# Minibinder substitutions against an MmcQ/YjbR family protein

The target was an MmcQ/YjbR family DNA-binding protein from Hyphomicrobiales.

Target sequence: MDRAAFDALCDSLPATFMVVQWGDAHVWKVGDQTAKGKNKVFAMSTFWLGKDGGPDDPKNGQHGIVLKVAPMSFELLTQEAGIAQAPYMAKGQWIRVVEDNPLSDEDLSAYIREAHRIMAGGLTKKLQAELGLTDWVAGTA

Starting binder: MSEEDRATLRRIYRELAGMPDPGLARREAVRARALLRRTGRSDPEVEALFDELERVIDARIAAAQ

Predicted starting complex, target first:
């Protein structure tokens, strides 16, 4: 999945917005963009290689999609070539998926939608209701 | 199988059976079973657990349609 397809998918999800950070990372968030502490990162598009770390790594240039996953998904997916724990995201279950990976675009899209659901669930129930996310987070939408 | 292995299998079952997207849960169940097979950690009890897990997930998929 290239950046254009990734951005289109993230933009299609409810209550999302993007900021450019860390040079050229497309950082996608769910929540209220106008208020500190009322939004959460769920996925990003980066050109960092995971092993040598961040934007200053001389091996940068390979596209990767970083996303939140459930704990079981983290344990399974990090066993696959082209999928590893995301650099600089040591807390929680964040993975980086490079272009040469075993996931179909359909499966990766399903994981991105799940990342959005997980992080939307981290918003207060009041905010979820205000943004129309309640049924989505509950898994009934 | 050891008690540690059994606890791990119960956790796998619980997390995949309760996953909000049952289509994704189904694909992860296939991946998890394949991992256990290729690492030599599958036996008839493991296979039976994944057979039941897939039945539970498939029932959720059918109910969502």
């Amino acid at each position: 999945m290239d950046r254009a397809a990734f951005d289109a998918l993230c933009d299609s999800l409810p209550a999302t917005f993007m900021v450019v950070q860390w040079g050229d990372a497309h950082v996608w968030k769910v929540g209220d963009q106008t208020a500190k502490g009322k939004n959460k990162v769920f996925a990003m598009s980066t050109f960092w290689l995971g092993k040598d770390g961040g934007p200053d790594d001389p091996k940068n240039g390979q596209h990767g999609i970083v996303l939140k996953v459930a704990p079981m998904s983290f344990e399974l997916l990090t066993q696959e070539a082209g999928i590893a724990q995301a650099p600089y995201m040591a807390k929680g279950q964040w993975i980086r998926v490079v272009e040469d990976n075993p996931l179909s675009d359909e499966d990766l899209s399903a994981y991105i939608r799940e990342a959005h659901r997980i992080m939307a669930g981290g918003l207060t129930k009041k905010l979820q209701a205000e943004l129309g996310l309640t049924d989505w987070v509950a898994g009934t939408a | 199988m050891s008690e540690e292995d059994r606890a791990t299998l119960r956790r796998i079952y619980r997390e995949l059976a309760g996953m909000p997207d049952p289509g994704l849960a189904r694909r992860e169940a296939v991946r998890a079973r394949a991992l256990l097979r290729r690492t030599g950690r599958s036996d008839p009890e493991v296979e039976a657990l994944f057979d039941e897990l897939e039945r539970v997930i498939d029932a959720r998929i059918a109910a969502a349609q």

Every structure and outcome here was computed, so each verdict rests on a prediction rather than an experiment.

## Helices 1 and 2 against target M72, Y111 and E80

The first design, R11Y/E28D/R31N, ranked lower than the starting binder. In helix 2, E28 had hydrogen-bonded to target S73 and Y111 and rested against L76, while R31 had formed a salt bridge with target E80. R11, in helix 1, had only grazed target M72. The variant could not be placed reliably on the target, so its contacts were unknown. Asparagine is short and uncharged and cannot replace an arginine salt bridge, which may have mattered, but the three substitutions could not be judged separately.

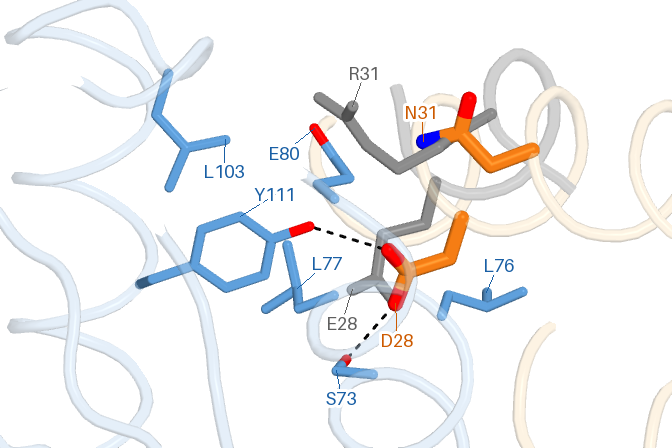
E28D and R31N near target S73, L76, E80 and Y111, with old side chains in gray, new ones in orange and target residues in blue. Throughout, dashed lines are the polar contacts of just the one model drawn; the discussion ignores those that don't recur across predictions.

A34R, in helix 2, was computed to be roughly neutral. Neither the alanine nor the arginine held a lasting contact with the target. Nearby, binder R27 gained a salt bridge with target E106, without a noticeable benefit. The starting binder remained the best design so far.

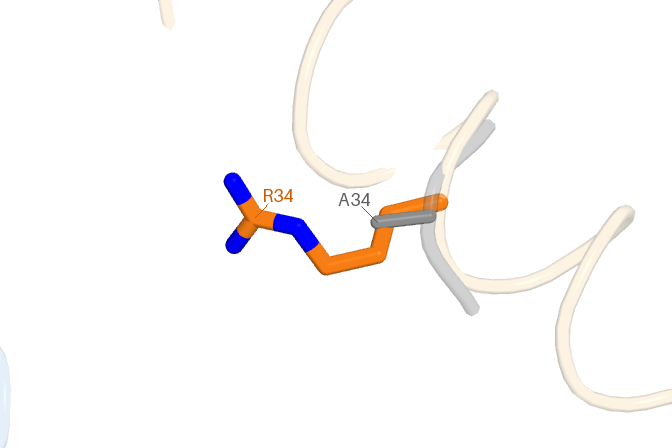
A34R, with no target residue near enough to be drawn.

E15Q/L16W/L35F was expected to reduce affinity sharply. In helix 1, E15 had lain against target M72 and L16 had brushed the same residue. L35, in helix 2, had been in light contact with target L76 and Q79. No dependable binding arrangement emerged for the variant. The two aromatic rings may have been too bulky for those places, although the loss of charge at position 15 could also have contributed.

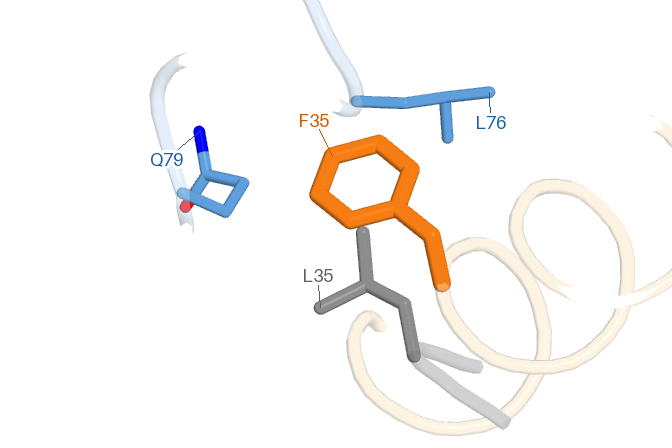
L35F beside target L76 and Q79.

With E15D alone, the binder ranked about level with the start. Aspartate keeps the negative charge but is one carbon shorter, and it no longer stayed in contact with target M72. Meanwhile, binder R31 came to rest on target L76. The contact between E15 and M72 therefore seemed dispensable in this pose. The substitution was not kept.

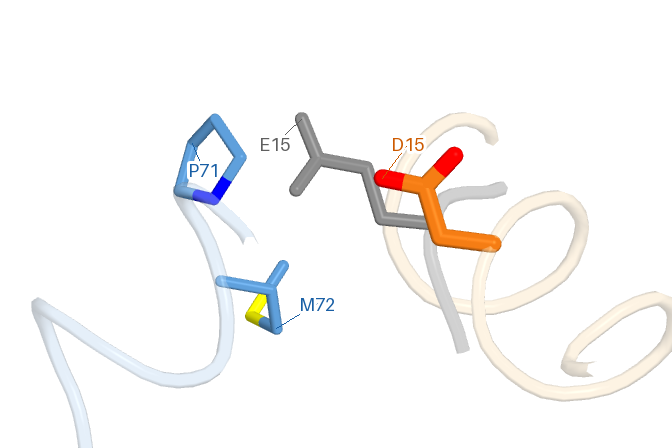
E15D near target P71 and M72.

## The binder loop and target R117

P20L, in the loop between helices 1 and 2, was expected to enhance affinity greatly. The proline had touched only target R117. Leucine spread across target R113, R117, W136 and G139, and its backbone hydrogen-bonded to target E114. Elsewhere, binder R11, E15 and M19 gained packing against target P71, A70 and E114, respectively, while A32 lost its packing on L76.

Two effects may have been at work. Leucine offers a larger nonpolar surface to tryptophan and to the hydrocarbon stems of arginines. Replacing proline also frees a backbone NH for hydrogen bonding and relaxes a constraint on the loop. This became the best design so far, and L20 was carried forward.

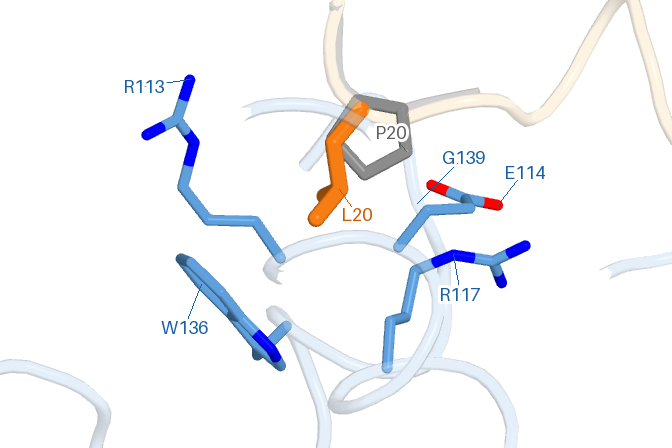
P20L among target R113, E114, R117, W136 and G139, with the old binder laid onto the new pose.

## The helical face along target A70 to Q79

Added to the P20L binder, E15K/R31Q/R38F was computed to be strongly unfavorable. E15 had been lying against target A70 and P71 and hydrogen-bonding to the backbone of M72. In helix 2, R31 had rested on target L76, and R38 had hydrogen-bonded to target Q79. The variant's position on the target was too uncertain to interpret. Lysine reverses the charge at position 15, glutamine removes it at 31, and phenylalanine cannot form the side-chain hydrogen bond at 38. Any of these could have contributed.

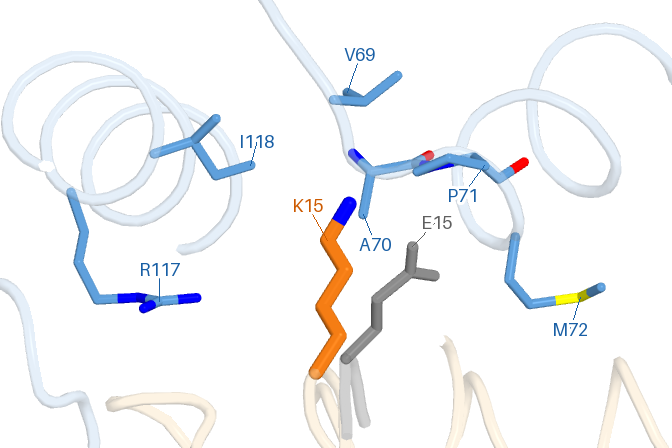
E15K near target A70, P71, M72 and R117, with the variant laid onto the earlier design's pose.

E15V on its own also ranked far lower than the best design so far. Valine only skimmed target A70, giving up the glutamate's packing on P71 and its hydrogen bond to the M72 backbone. Binder R11 also lost target P71, and L20 lost G139. In this pose, the glutamate apparently helped hold helix 1 in place through a polar contact that a short, nonpolar side chain could not supply. That hydrogen bond had not been part of the starting interface, which may explain why E15D was tolerated there.

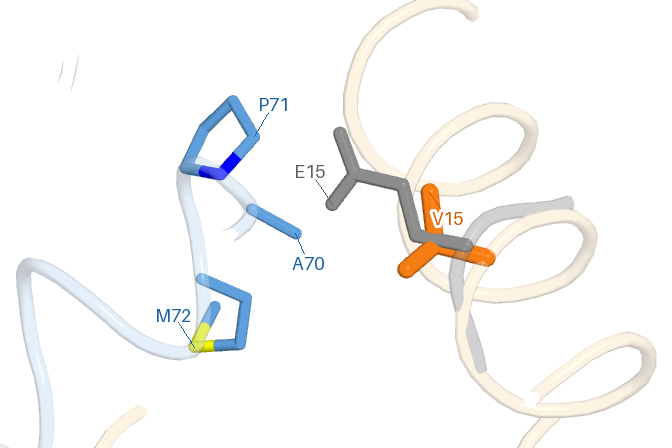
E15V beside target A70, P71 and M72.

A large drop in affinity was expected for A32E, in helix 2. Both the alanine and the glutamate lay against target M72. Binder L16 and E28 gained contact with that methionine too, while E15 lost target A70 and L20 lost G139. A longer, charged side chain probably fitted poorly against this nonpolar patch and disturbed the packing around it. A32 was retained.

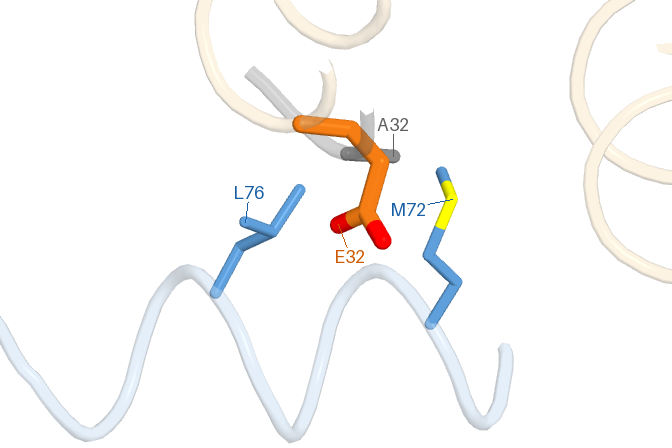
A32E next to target M72 and L76.

## Helix 2 around target S73, D107 and Y111

R27Q/E28H/R60N ranked far below the P20L binder. R27 had formed a salt bridge with target D107, and E28 had hydrogen-bonded to target S73 and Y111 while packing against L76. R60, in helix 3, had made no lasting contact. The variant yielded no trustworthy complex. Losing both the salt bridge and a carboxylate suited to two target hydroxyl groups was a plausible cause, though no substitution was tested alone.

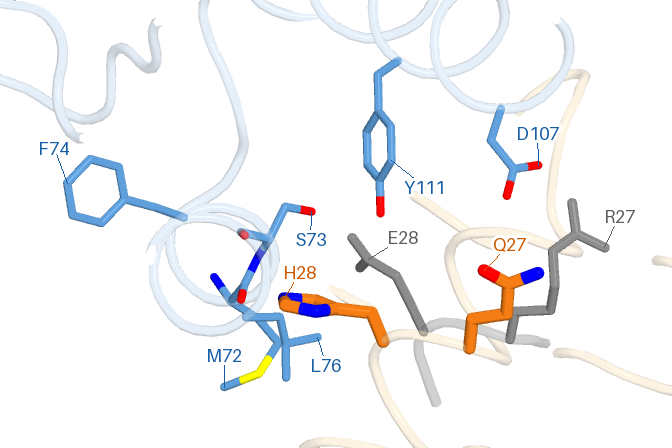
E28H and R27Q near target S73, L76, D107 and Y111, with the variant laid onto the earlier design's pose.

## Helix 1 and the loop near target V137

R11A/G18R/L20Q was computed to be highly unfavorable. Alanine at position 11 gave up the arginine's contact with target P71. G18, at the end of helix 1, had lightly touched target E114, R117 and G139. Its replacement hydrogen-bonded to the backbone of target V137 but brought a positive charge close to R117. Q20 kept the backbone hydrogen bond to target E114 and the packing on R117 and W136, but lost R113 and G139. Charge repulsion and reduced nonpolar contact may both have outweighed the new hydrogen bond.

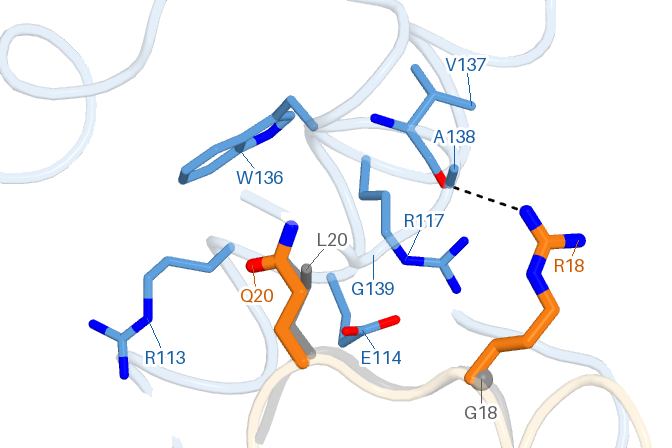
L20Q and G18R near target R113, E114, R117, W136, V137 and G139.

## Helix 2 from target S73 to E80

E28D/A34R/T39D, all in helix 2, was expected to enhance affinity relative to the P20L binder. D28 kept the hydrogen bonds to target S73 and Y111 and the packing on S73 and L76, although it no longer packed against Y111. Positions 34 and 39 had previously held no lasting contacts. Now R34 formed a salt bridge with target E80, and D39 just reached Q79.

The binder also shifted on the target. R11 exchanged its contact with target P71 for a salt bridge with E75, L16 settled on M72, and L20 gained A138. E15 lost target A70 and its hydrogen bond to the M72 backbone.

The new salt bridges may have helped, but no single substitution could be credited. A34R alone had been neutral in the starting binder, and E28D had appeared in a design that ranked lower, so their effects may have depended on context. All three substitutions were carried forward with P20L as the best design so far.

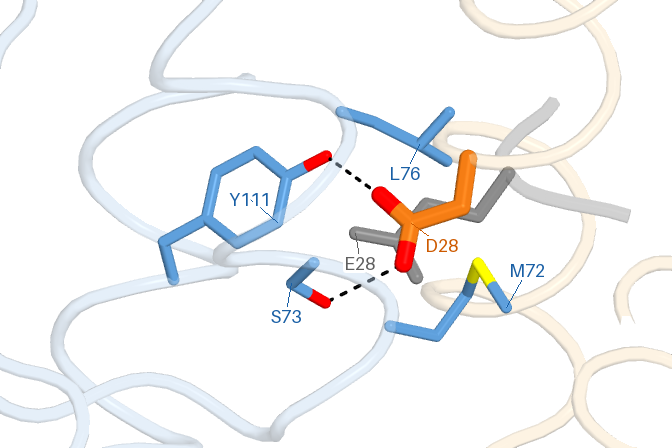
E28D near target M72, S73, L76 and Y111.

On that background, A32P ranked much lower. The alanine had been lying against target L76, and the proline variant could not be positioned with any certainty. Proline lacks the backbone NH that a helix needs, so it probably distorted helix 2 in the middle of the binding face. Together with A32E, this suggested a need for a small residue that supports a helix.

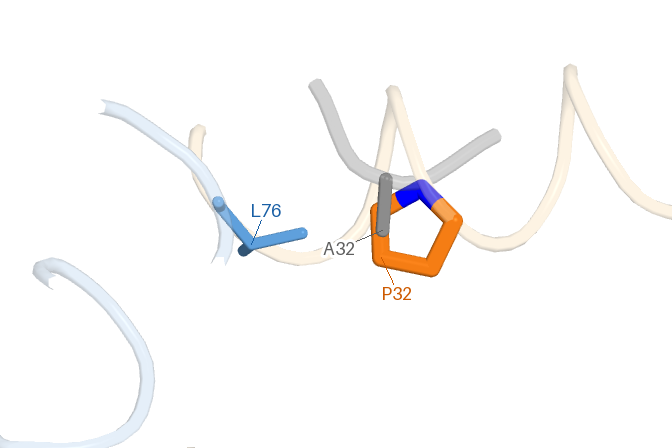
A32P beside target L76.

## The M72 edge and helix 3

E15V/M19Q/L36F left the expected affinity essentially unchanged. Valine lay against target M72 as the glutamate had, and binder R11 gained contact there too. In the loop, position 19 traded a glancing contact with target S73 for one with E114. Position 36, in helix 2, had no lasting contact before or after. The contrast with the earlier E15V design may have reflected the shifted pose, in which E15 no longer had a backbone hydrogen bond to lose. Compensation by the other substitutions was also possible. None was kept.

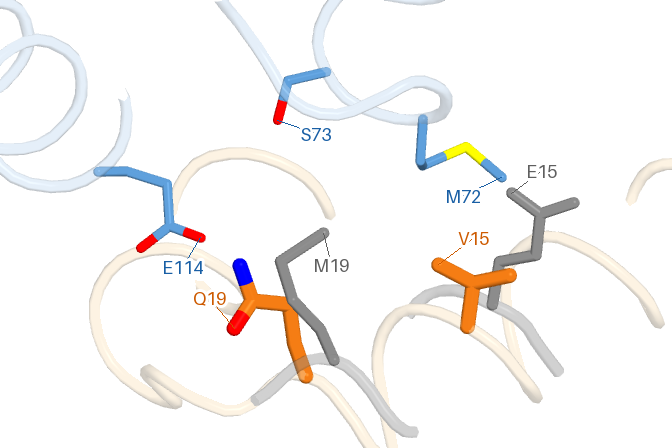
E15V and M19Q near target M72, S73 and E114.

L49I ranked about the same as the best design so far. Neither side chain at this helix 3 position engaged the target, and exchanging similar nonpolar residues away from the interface would be expected to matter little. L49 stayed.

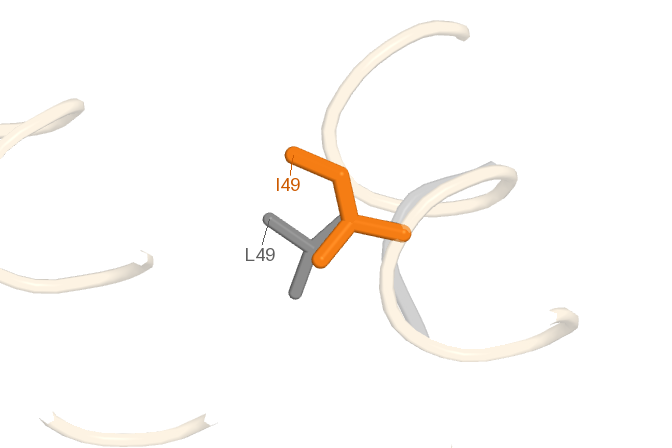
L49I, with no target residue within drawing range.

## Loop position 20 and helix 2 position 35

L20V was computed to be neither favorable nor unfavorable. The smaller valine still lay against target R117 but lost A138 and G139, and binder R27 lost its salt bridge with target E106. Leucine's extra reach thus seemed unnecessary in this pose. Valine shares its nonpolar character and free backbone NH, which may have mattered more. L20 was retained.

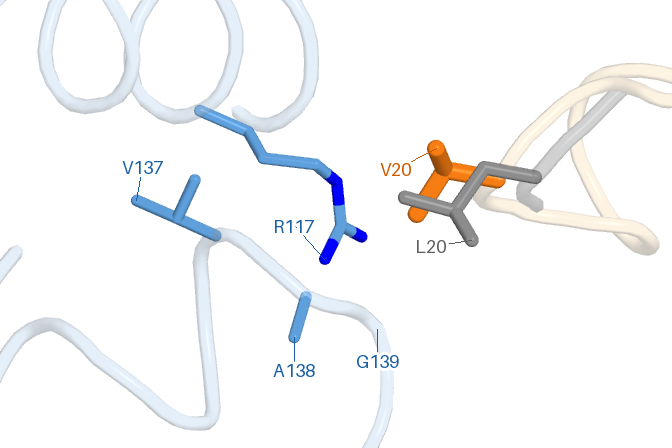
L20V near target R117, V137, A138 and G139.

E15L/L20Q/L35Y was expected to reduce affinity substantially. L15 kept the contact with target M72. Q20 stayed on target R117 and hydrogen-bonded to the V137 backbone but lost A138 and G139. Y35 kept the leucine's packing on target L76 and Q79, added packing on E80, and hydrogen-bonded to E80 and the L76 backbone. However, binder R31 lost its packing on E80, and R38 lost its hydrogen bond to the Q79 backbone.

The tyrosine may have displaced those arginines, and glutamine may have been too polar for position 20. Neither explanation was isolated, but the added hydrogen bonds did not translate into a better design.

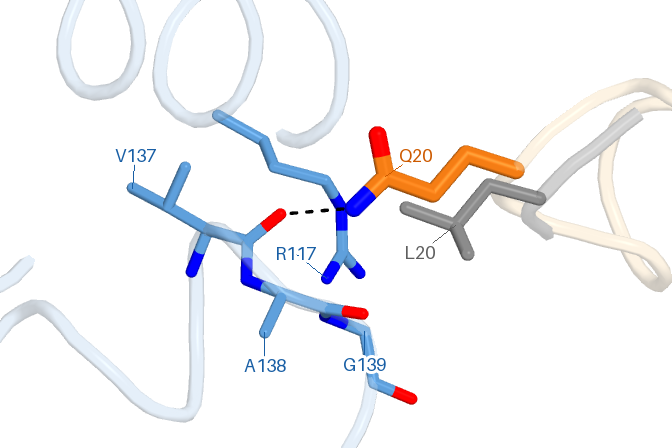
L20Q near target R117, V137, A138 and G139.

## The resulting complex

The best design overall was P20L/E28D/A34R/T39D. It ranked far higher than the starting binder, and its interface was predicted with confidence.

Final binder: MSEEDRATLRRIYRELAGMLDPGLARRDAVRARRLLRRDGRSDPEVEALFDELERVIDARIAAAQ

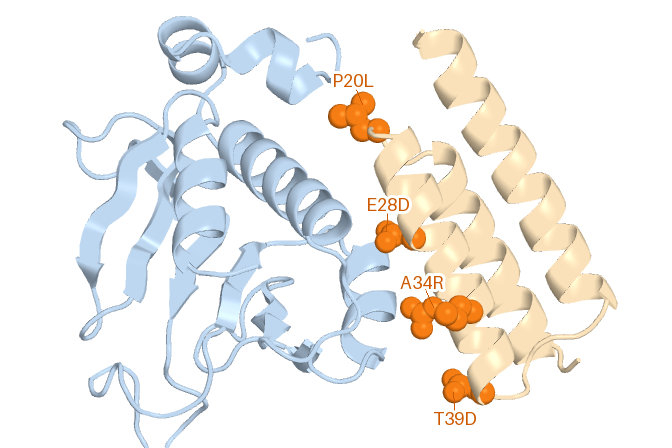
The whole final complex, with the target in pale blue, the binder in pale orange and side chains that differ from the start as orange spheres.

## What the predictions favored

The predictions favored a nonpolar residue at binder position 20, against target R117. Leucine in place of proline gave the one large gain, and valine later did about as well. Glutamine there appeared only in combinations that ranked far lower.

Helix 2 carried much of the modelled interface. An acidic residue at position 28, either E or D, hydrogen-bonded to target S73 and Y111. Arginines met the target's acidic residues, with R27 at E106 and D107 and both R31 and R34 at E80, while R38 bonded to the Q79 backbone. Nonpolar contact came from L24 against target A110 and Y111, and from A32 and L35 against L76.

In helix 1, I12, E15 and L16 covered target M72, and R11 paired with E75. Position 15 appeared to need a hydrogen-bonding side chain only in the pose where it engaged the M72 backbone.

The clearest substitutions to avoid were glutamate and proline at position 32. With less certainty, because they came in combinations, the predictions also disfavored aromatic residues at 16 and 35, a positive charge at 18 beside target R117, and the removal of arginine from 27 or 31.